A small helical binder faces a chemical problem on this target, a DNA-binding protein from Pseudomonadota. The site spans helices, strands and loops, with hydrophobic side chains interspersed among acidic and basic ones. The binder must cover the former without stranding charged groups away from water, while keeping its own fold.

Target sequence: MKTVLFEVASLEKVMERTKAALRAGKPDKYAHVSFDSAAHMARIMTPLRWGIVEAMTGAGPLGVRELARRLGRDVSAVHADCAALVTSGVIDRTPEGKYLFPFDHVKVQFDLHARAA

Starting binder sequence: MSESEEEREERERRKRELAEMIEREKAQVQRMIDEIEEERGPDMSDEEKEEIFEMYDELMEEFEEMKRELRQ

Folding the sequences together gives this model.
């Protein structure tokens, strides 16, 4: 089972976590997709884009036409969303030109904290 | 020197896997920096930019140190 964690974390925290993993000599338990704010996550992960990620979870590589068929959506619109998700580091593009989300389990977890004064 | 060929291959596989992990983490950090600069770059103070570059440089040094250790 390959799990990815969508999270909100400051760049400093992400870098500190990465340094800790290097010093431990082993990777974290989960892969991460990190955003520096809940607002940034929401701007990137629209409802339609969440639909794409859900359809791709555990599905292996998919071409845009097949993905659009599964979603019942216009191919051009799905292609645009997938391109944006690749740019944002959420999904991958294979050398064959397909789209891949290489995880079969998704967790979304973030906390909101009071602003530091 | 009593290490078997199978043990040598396993050790080399683990080194490759750790090196790949390092490159993935570098890519994750770089993507976050690029997103922050694209969204907030014009509005960031010089102090904020300097802090980010300093943290990034420190992390890259640690990546290079780990990569050097893996070659040993």

All structures and binding outcomes here are computed, not measured, and reflect how a structure prediction model judges the interface. Each design makes one substitution in the running best, initially the starting binder, and is compared with it.

Following E51D, in the binder's second helix, the complex shows essentially unchanged predicted binding. Glu51 lies close to the like-charged target Glu12, whereas the shorter Asp makes no consistent contact. Withdrawing the charge might ease repulsion, but no benefit emerges, and Glu51 stays.

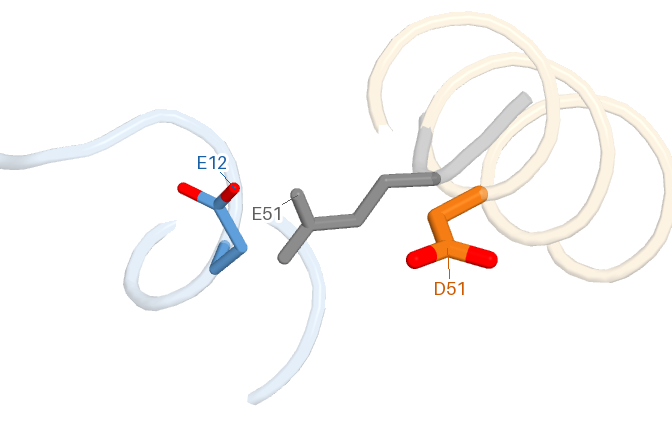
E51D beside target Glu12, with the old side chain gray, the new one orange and target residues blue, as in all the close-ups. Throughout, dashed lines are the polar contacts of just the one model drawn; the text goes by what most predictions agree on, which may be fewer bonds.

Introduced into the first helix, Q28E produces a predicted loss in binding. Gln28 only grazes target His32, Val33 and Ser34, and with Glu in its place the binder cannot be positioned reliably. There are thus no new contacts to interpret, although a carboxylate may be costly to bury against this strand. The substitution is dropped.

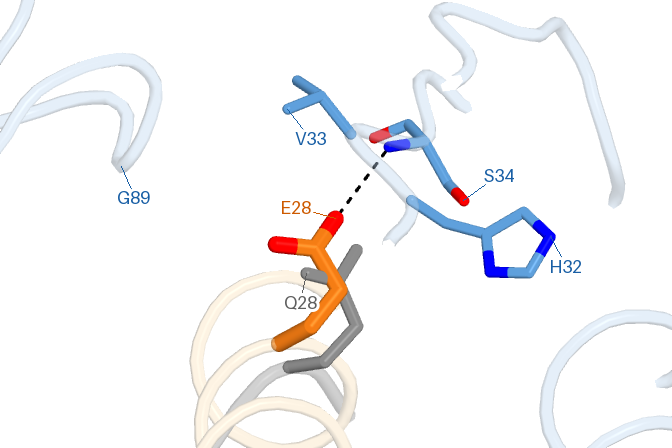
Q28E with target His32, Val33, Ser34 and Gly89.

The predicted effect of Q28I is, in a word, better. Where Gln28 skims the strand, Ile rests against target Val33 and Ser34. Binder Arg31 also gains contact with target Phe35, though binder Arg40 loses its salt bridge to target Asp36 and binder Glu35 moves near that same acid. Taken with Q28E, this suggests that the position suits a nonpolar side chain. This design becomes the running best.

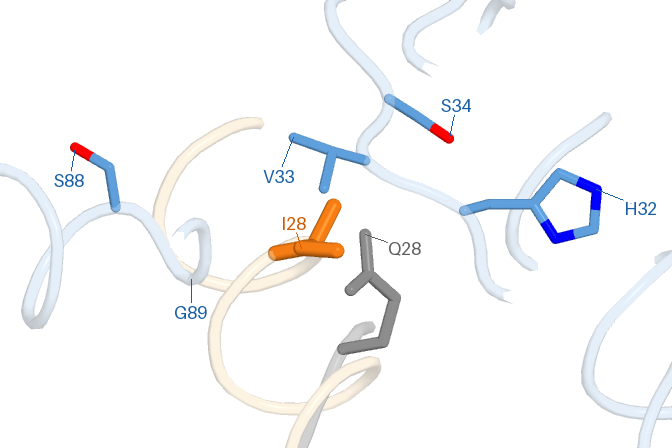
Q28I with target His32, Val33, Ser34, Ser88 and Gly89.

In the M55F variant, the binder's predicted hold on the target is much weaker. Met55, in the second helix, lies against target Met15, but Phe merely brushes target Glu12. The salt bridge from binder Glu58 to target Lys19 also disappears. A rigid ring probably cannot settle where flexible methionine does, and Met55 is retained.

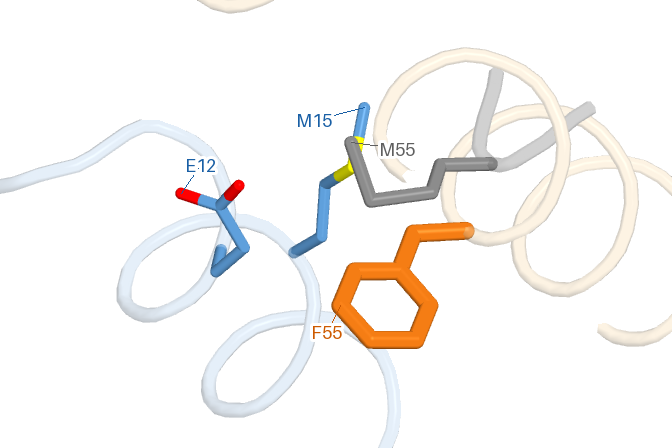
M55F with target Glu12 and Met15.

Following M32L, in the first helix, predicted binding is severely impaired. Met32 touches target Leu11, Val14 and Asp36; Leu keeps these partners and adds target Phe35. The contacts therefore do not explain the loss, though a branched side chain may fit less comfortably than a linear one. Met32 stays.

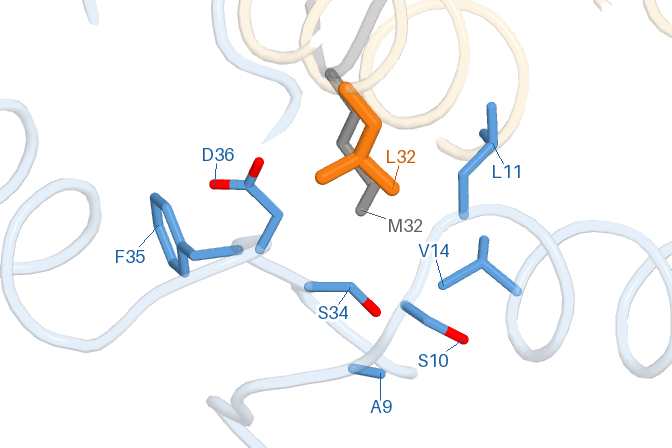
M32L with target Ala9, Ser10, Leu11, Val14, Ser34, Phe35 and Asp36.

Placed in the running best, E62P produces a large predicted loss in binding. Glu62 leans on target Lys19 and forms a salt bridge with target Arg23, while Pro only grazes target Leu22. Proline also lacks the amide hydrogen needed within a helix, so it probably distorts the second helix as well as removing the charge pair. It is not kept.

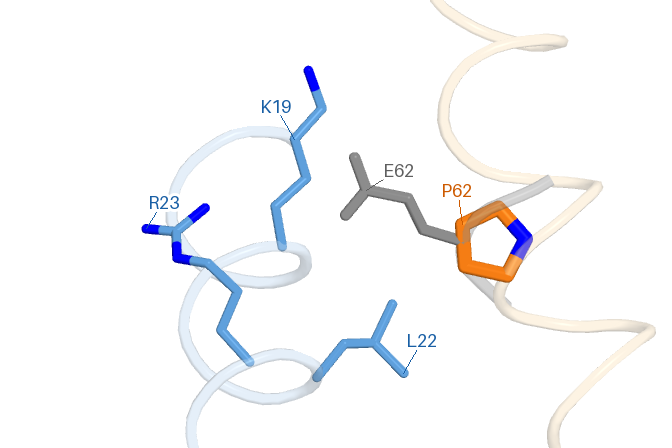
E62P with target Lys19, Leu22 and Arg23.

At the next position, F63E is best summed up as neutral for predicted binding. Phe63 covers target Thr18 and Leu22, whereas Glu makes only glancing contact with Leu22. Binder Glu62 gains packing against target Leu22 and Arg23, which may compensate in part. The ring appears dispensable here, but with no gain from replacing it, Phe63 remains.

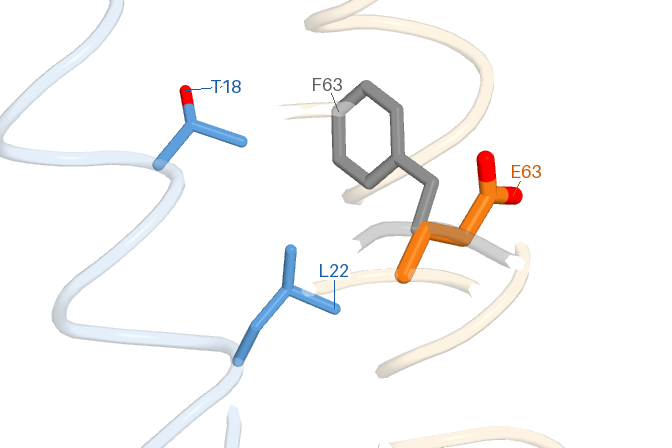
F63E with target Thr18 and Leu22.

In the R31Q variant, the modelled hold on the target is far weaker. Arg31 reaches from the first helix to hydrogen-bond with the backbone of target Ser34 and Ser88, while lying against target Phe35, Ile44 and Ser88. Gln retains only the packing against Ser88, and binder Glu39 loses its hydrogen bond to target His40. Arginine's length and hydrogen-bond donors appear to span this site as the shorter amide cannot, and Arg31 is preserved.

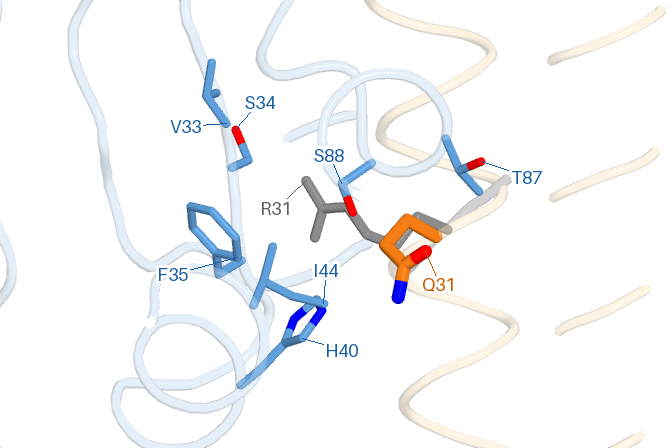
R31Q with target Val33, Ser34, Phe35, His40, Ile44, Thr87 and Ser88.

Following E17G, the complex shows improved predicted binding. This first-helix position is peripheral, and both Glu and Gly scarcely reach target Pro27. The contacts offer no explanation, and since glycine usually destabilizes helices, the result makes a poor general rule. Gly17 joins Ile28 in the running best.

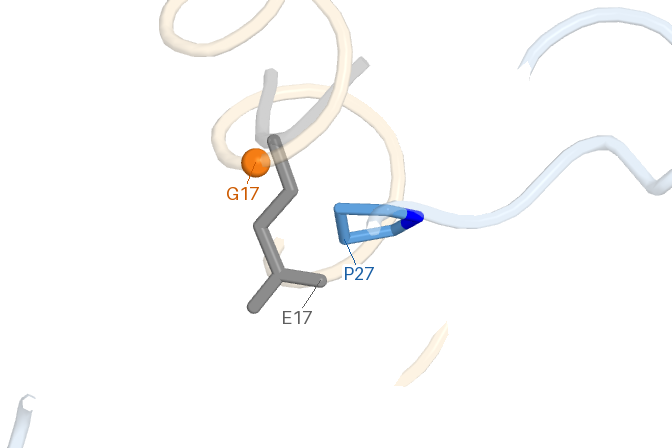
E17G beside target Pro27.

Introduced into this new running best, E35K produces a steep predicted loss in binding. Glu35, in the first helix, hydrogen-bonds to target His40 but sits near the like-charged target Asp36. Lys forms a salt bridge with Asp36, yet gives up the hydrogen bond and approaches the positive target Arg43. Binder Arg24 also loses its hydrogen bonds to the backbone of target Gly89 and Val90. Reversing the charge seems to trade one repulsion for another at added cost, so Glu35 stays.

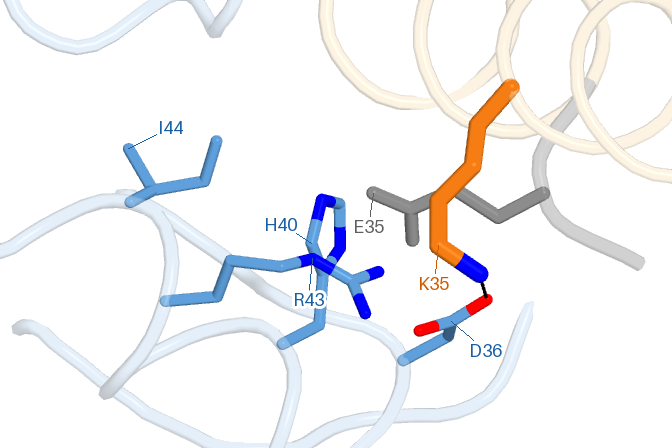
E35K with target Asp36, His40, Arg43 and Ile44.

The prediction for F63Y is, in short, much worse. Phe63 lies against target Thr18 and Leu22, but Tyr is only just within reach of Leu22, and binder Met21 loses contact with that leucine too. Because Glu63 gives up similar packing without penalty, lost contact alone cannot explain the result. The hydroxyl-bearing ring may be harder to accommodate, and it is discarded.

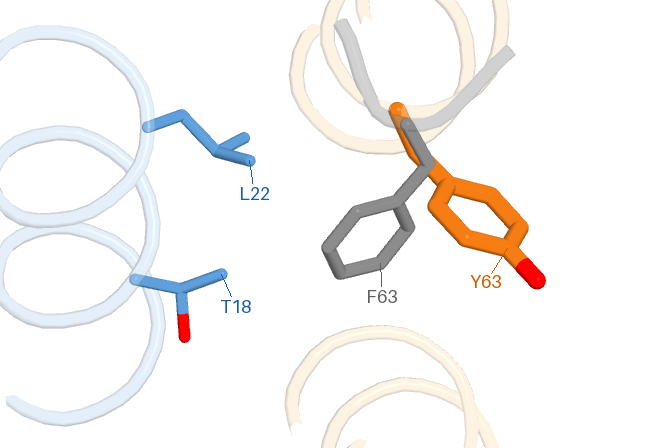
F63Y with target Thr18 and Leu22.

In the E25H variant, the binder's computed grip is greatly weakened. Glu25, in the first helix, touches target Thr18 and forms a salt bridge with target Arg17. His touches Thr18 and target Tyr30 but, lacking a negative charge, cannot replace the bridge. Binder Arg14 and Leu18 also lose contact with the target loop at Lys26. The acid probably helps seat this stretch of helix, and it is retained.

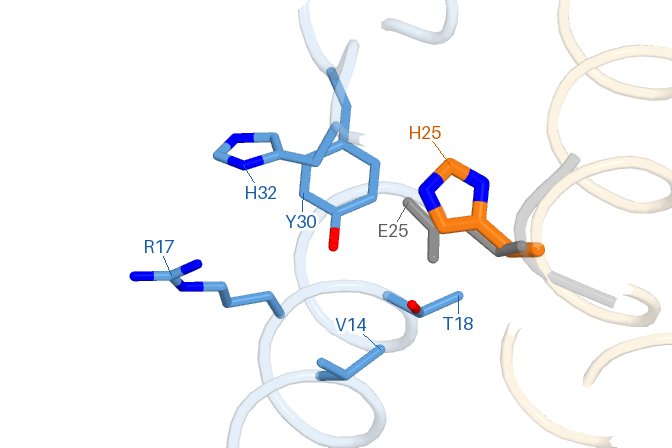
E25H with target Val14, Arg17, Thr18, Tyr30 and His32.

Following V29P, predicted binding is heavily impaired. Val29 nestles against target Leu11 and Met15, while Pro keeps only Leu11. The binder shifts on the target, and its Met21 and Ile22 leave target Leu22. A proline within the first helix probably disturbs the backbone that aligns these side chains. Val29 stays.

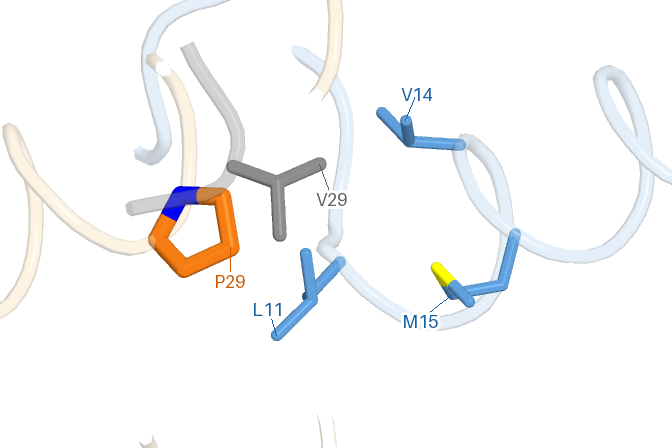
V29P with target Leu11, Val14 and Met15.

Made in the running best, E39D produces no net change in predicted binding. Glu39, late in the first helix, hydrogen-bonds to target His40, and the shorter Asp finds no lasting partner. Other contacts rearrange, with binder Arg31 now touching His40. The hydrogen bond seems expendable, but the running best keeps Glu39.

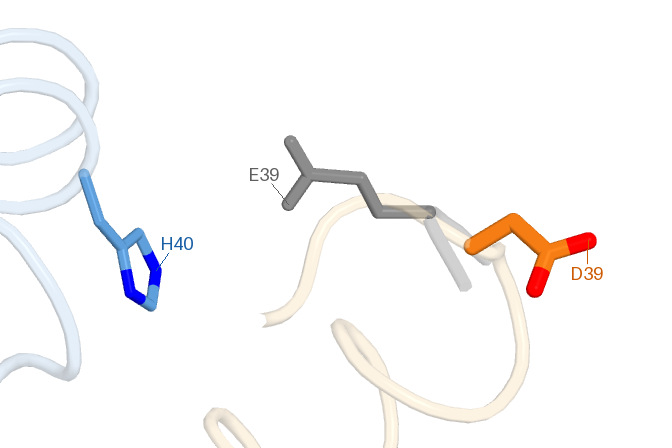
E39D beside target His40.

In a word, L59K is predicted to be better. Leu59, in the second helix, contacts target Met15, Thr18 and Lys19. Lys instead lies along target Leu11 and Met15 and forms a salt bridge with target Glu12. Its methylene chain can plausibly cover hydrophobic surface while its amino group reaches the acid. The wider interface changes too, as binder Met21 and Ile22 leave target Leu22 and Met21 gains target Arg17 and Asp28, so the bridge may not be the whole cause. Lys59 is carried forward with Gly17 and Ile28.

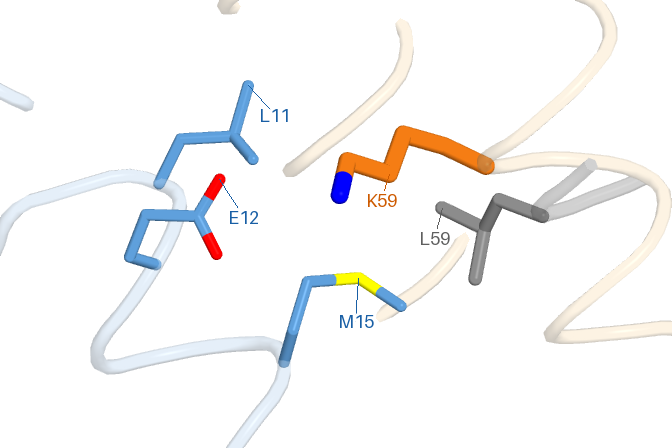
L59K with target Leu11, Glu12 and Met15, the old binder superimposed on the new pose.

In the M21Q variant, the predicted hold on the target is about the same. Met21, in the first helix, touches target Arg17, Ala21, Pro27 and Asp28. Gln concentrates on Asp28, hydrogen-bonding to its backbone and side chain, while binder Glu25 comes near that like charge. Polar bonds appear to offset the lost packing without surpassing it, and Met21 remains.

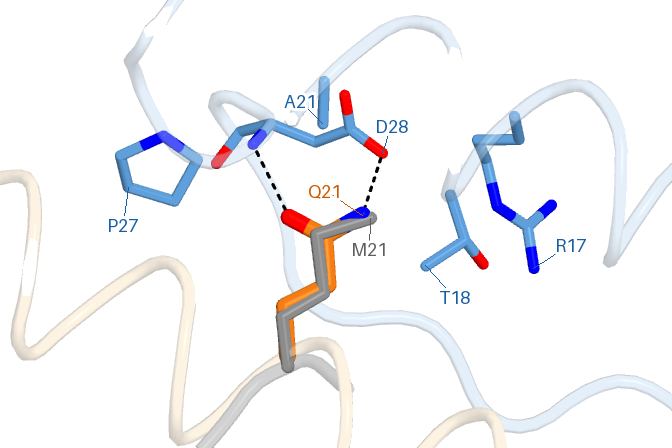
M21Q with target Arg17, Thr18, Ala21, Pro27 and Asp28.

Following I36R, the complex shows no appreciable change in predicted binding. In this running best, Ile36 of the first helix has no persistent contact with the target. Arg reaches target Leu11 and forms salt bridges with target Glu12 and Asp36, while binder Met32 loses contact with Asp36. The cost of desolvating and ordering the arginine may cancel these gains, and it is not adopted.

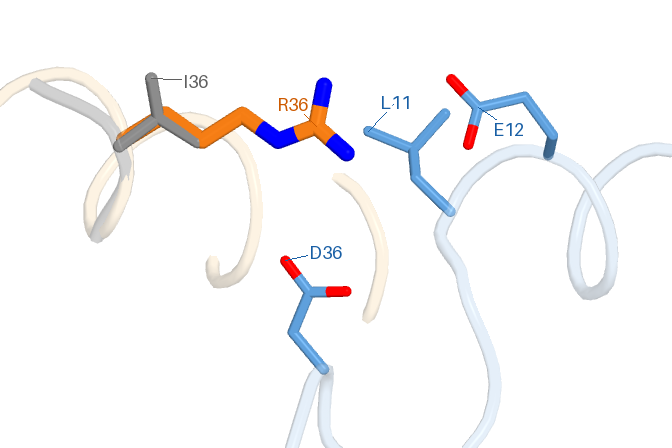
I36R with target Leu11, Glu12 and Asp36.

The best design overall combines E17G, Q28I and L59K. It is predicted to bind far better than the starting binder, and its interface is modelled with confidence.

Final binder sequence: MSESEEEREERERRKRGLAEMIEREKAIVQRMIDEIEEERGPDMSDEEKEEIFEMYDEKMEEFEEMKRELRQ

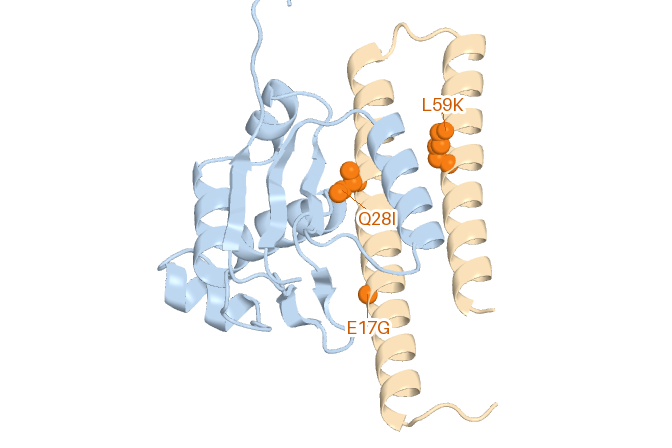
The whole final complex, with the target pale blue, the binder pale orange and side chains that differ from the start as orange spheres.

The predictions favor a binder whose first helix presents a closely fitted nonpolar face: Ile28 against target Val33 and Ser34, Val29 against target Leu11, Val14 and Met15, and Met32 between Leu11 and the strand. Beside these, they favor binder Arg31 for bonding to the target backbone, an acid at 25 for target Arg17, and Glu35 beside target His40 and Arg43. On the second helix, Lys59 pairs with target Glu12 while covering nonpolar surface, and Glu62 now pairs with target Lys19. Gly17 is favored for reasons the contacts do not reveal.

Binder positions 21, 36, 39 and 51 tolerate the alternatives tried, and new hydrogen bonds or salt bridges do not by themselves ensure a predicted gain. The predictions advise against proline at helical positions 29 and 62, an acid at 28, histidine at 25, glutamine at 31 and lysine at 35. They also disfavor the seemingly conservative Leu32, Phe55 and Tyr63, which suggests that this target is sensitive to a side chain's shape as well as its chemical class.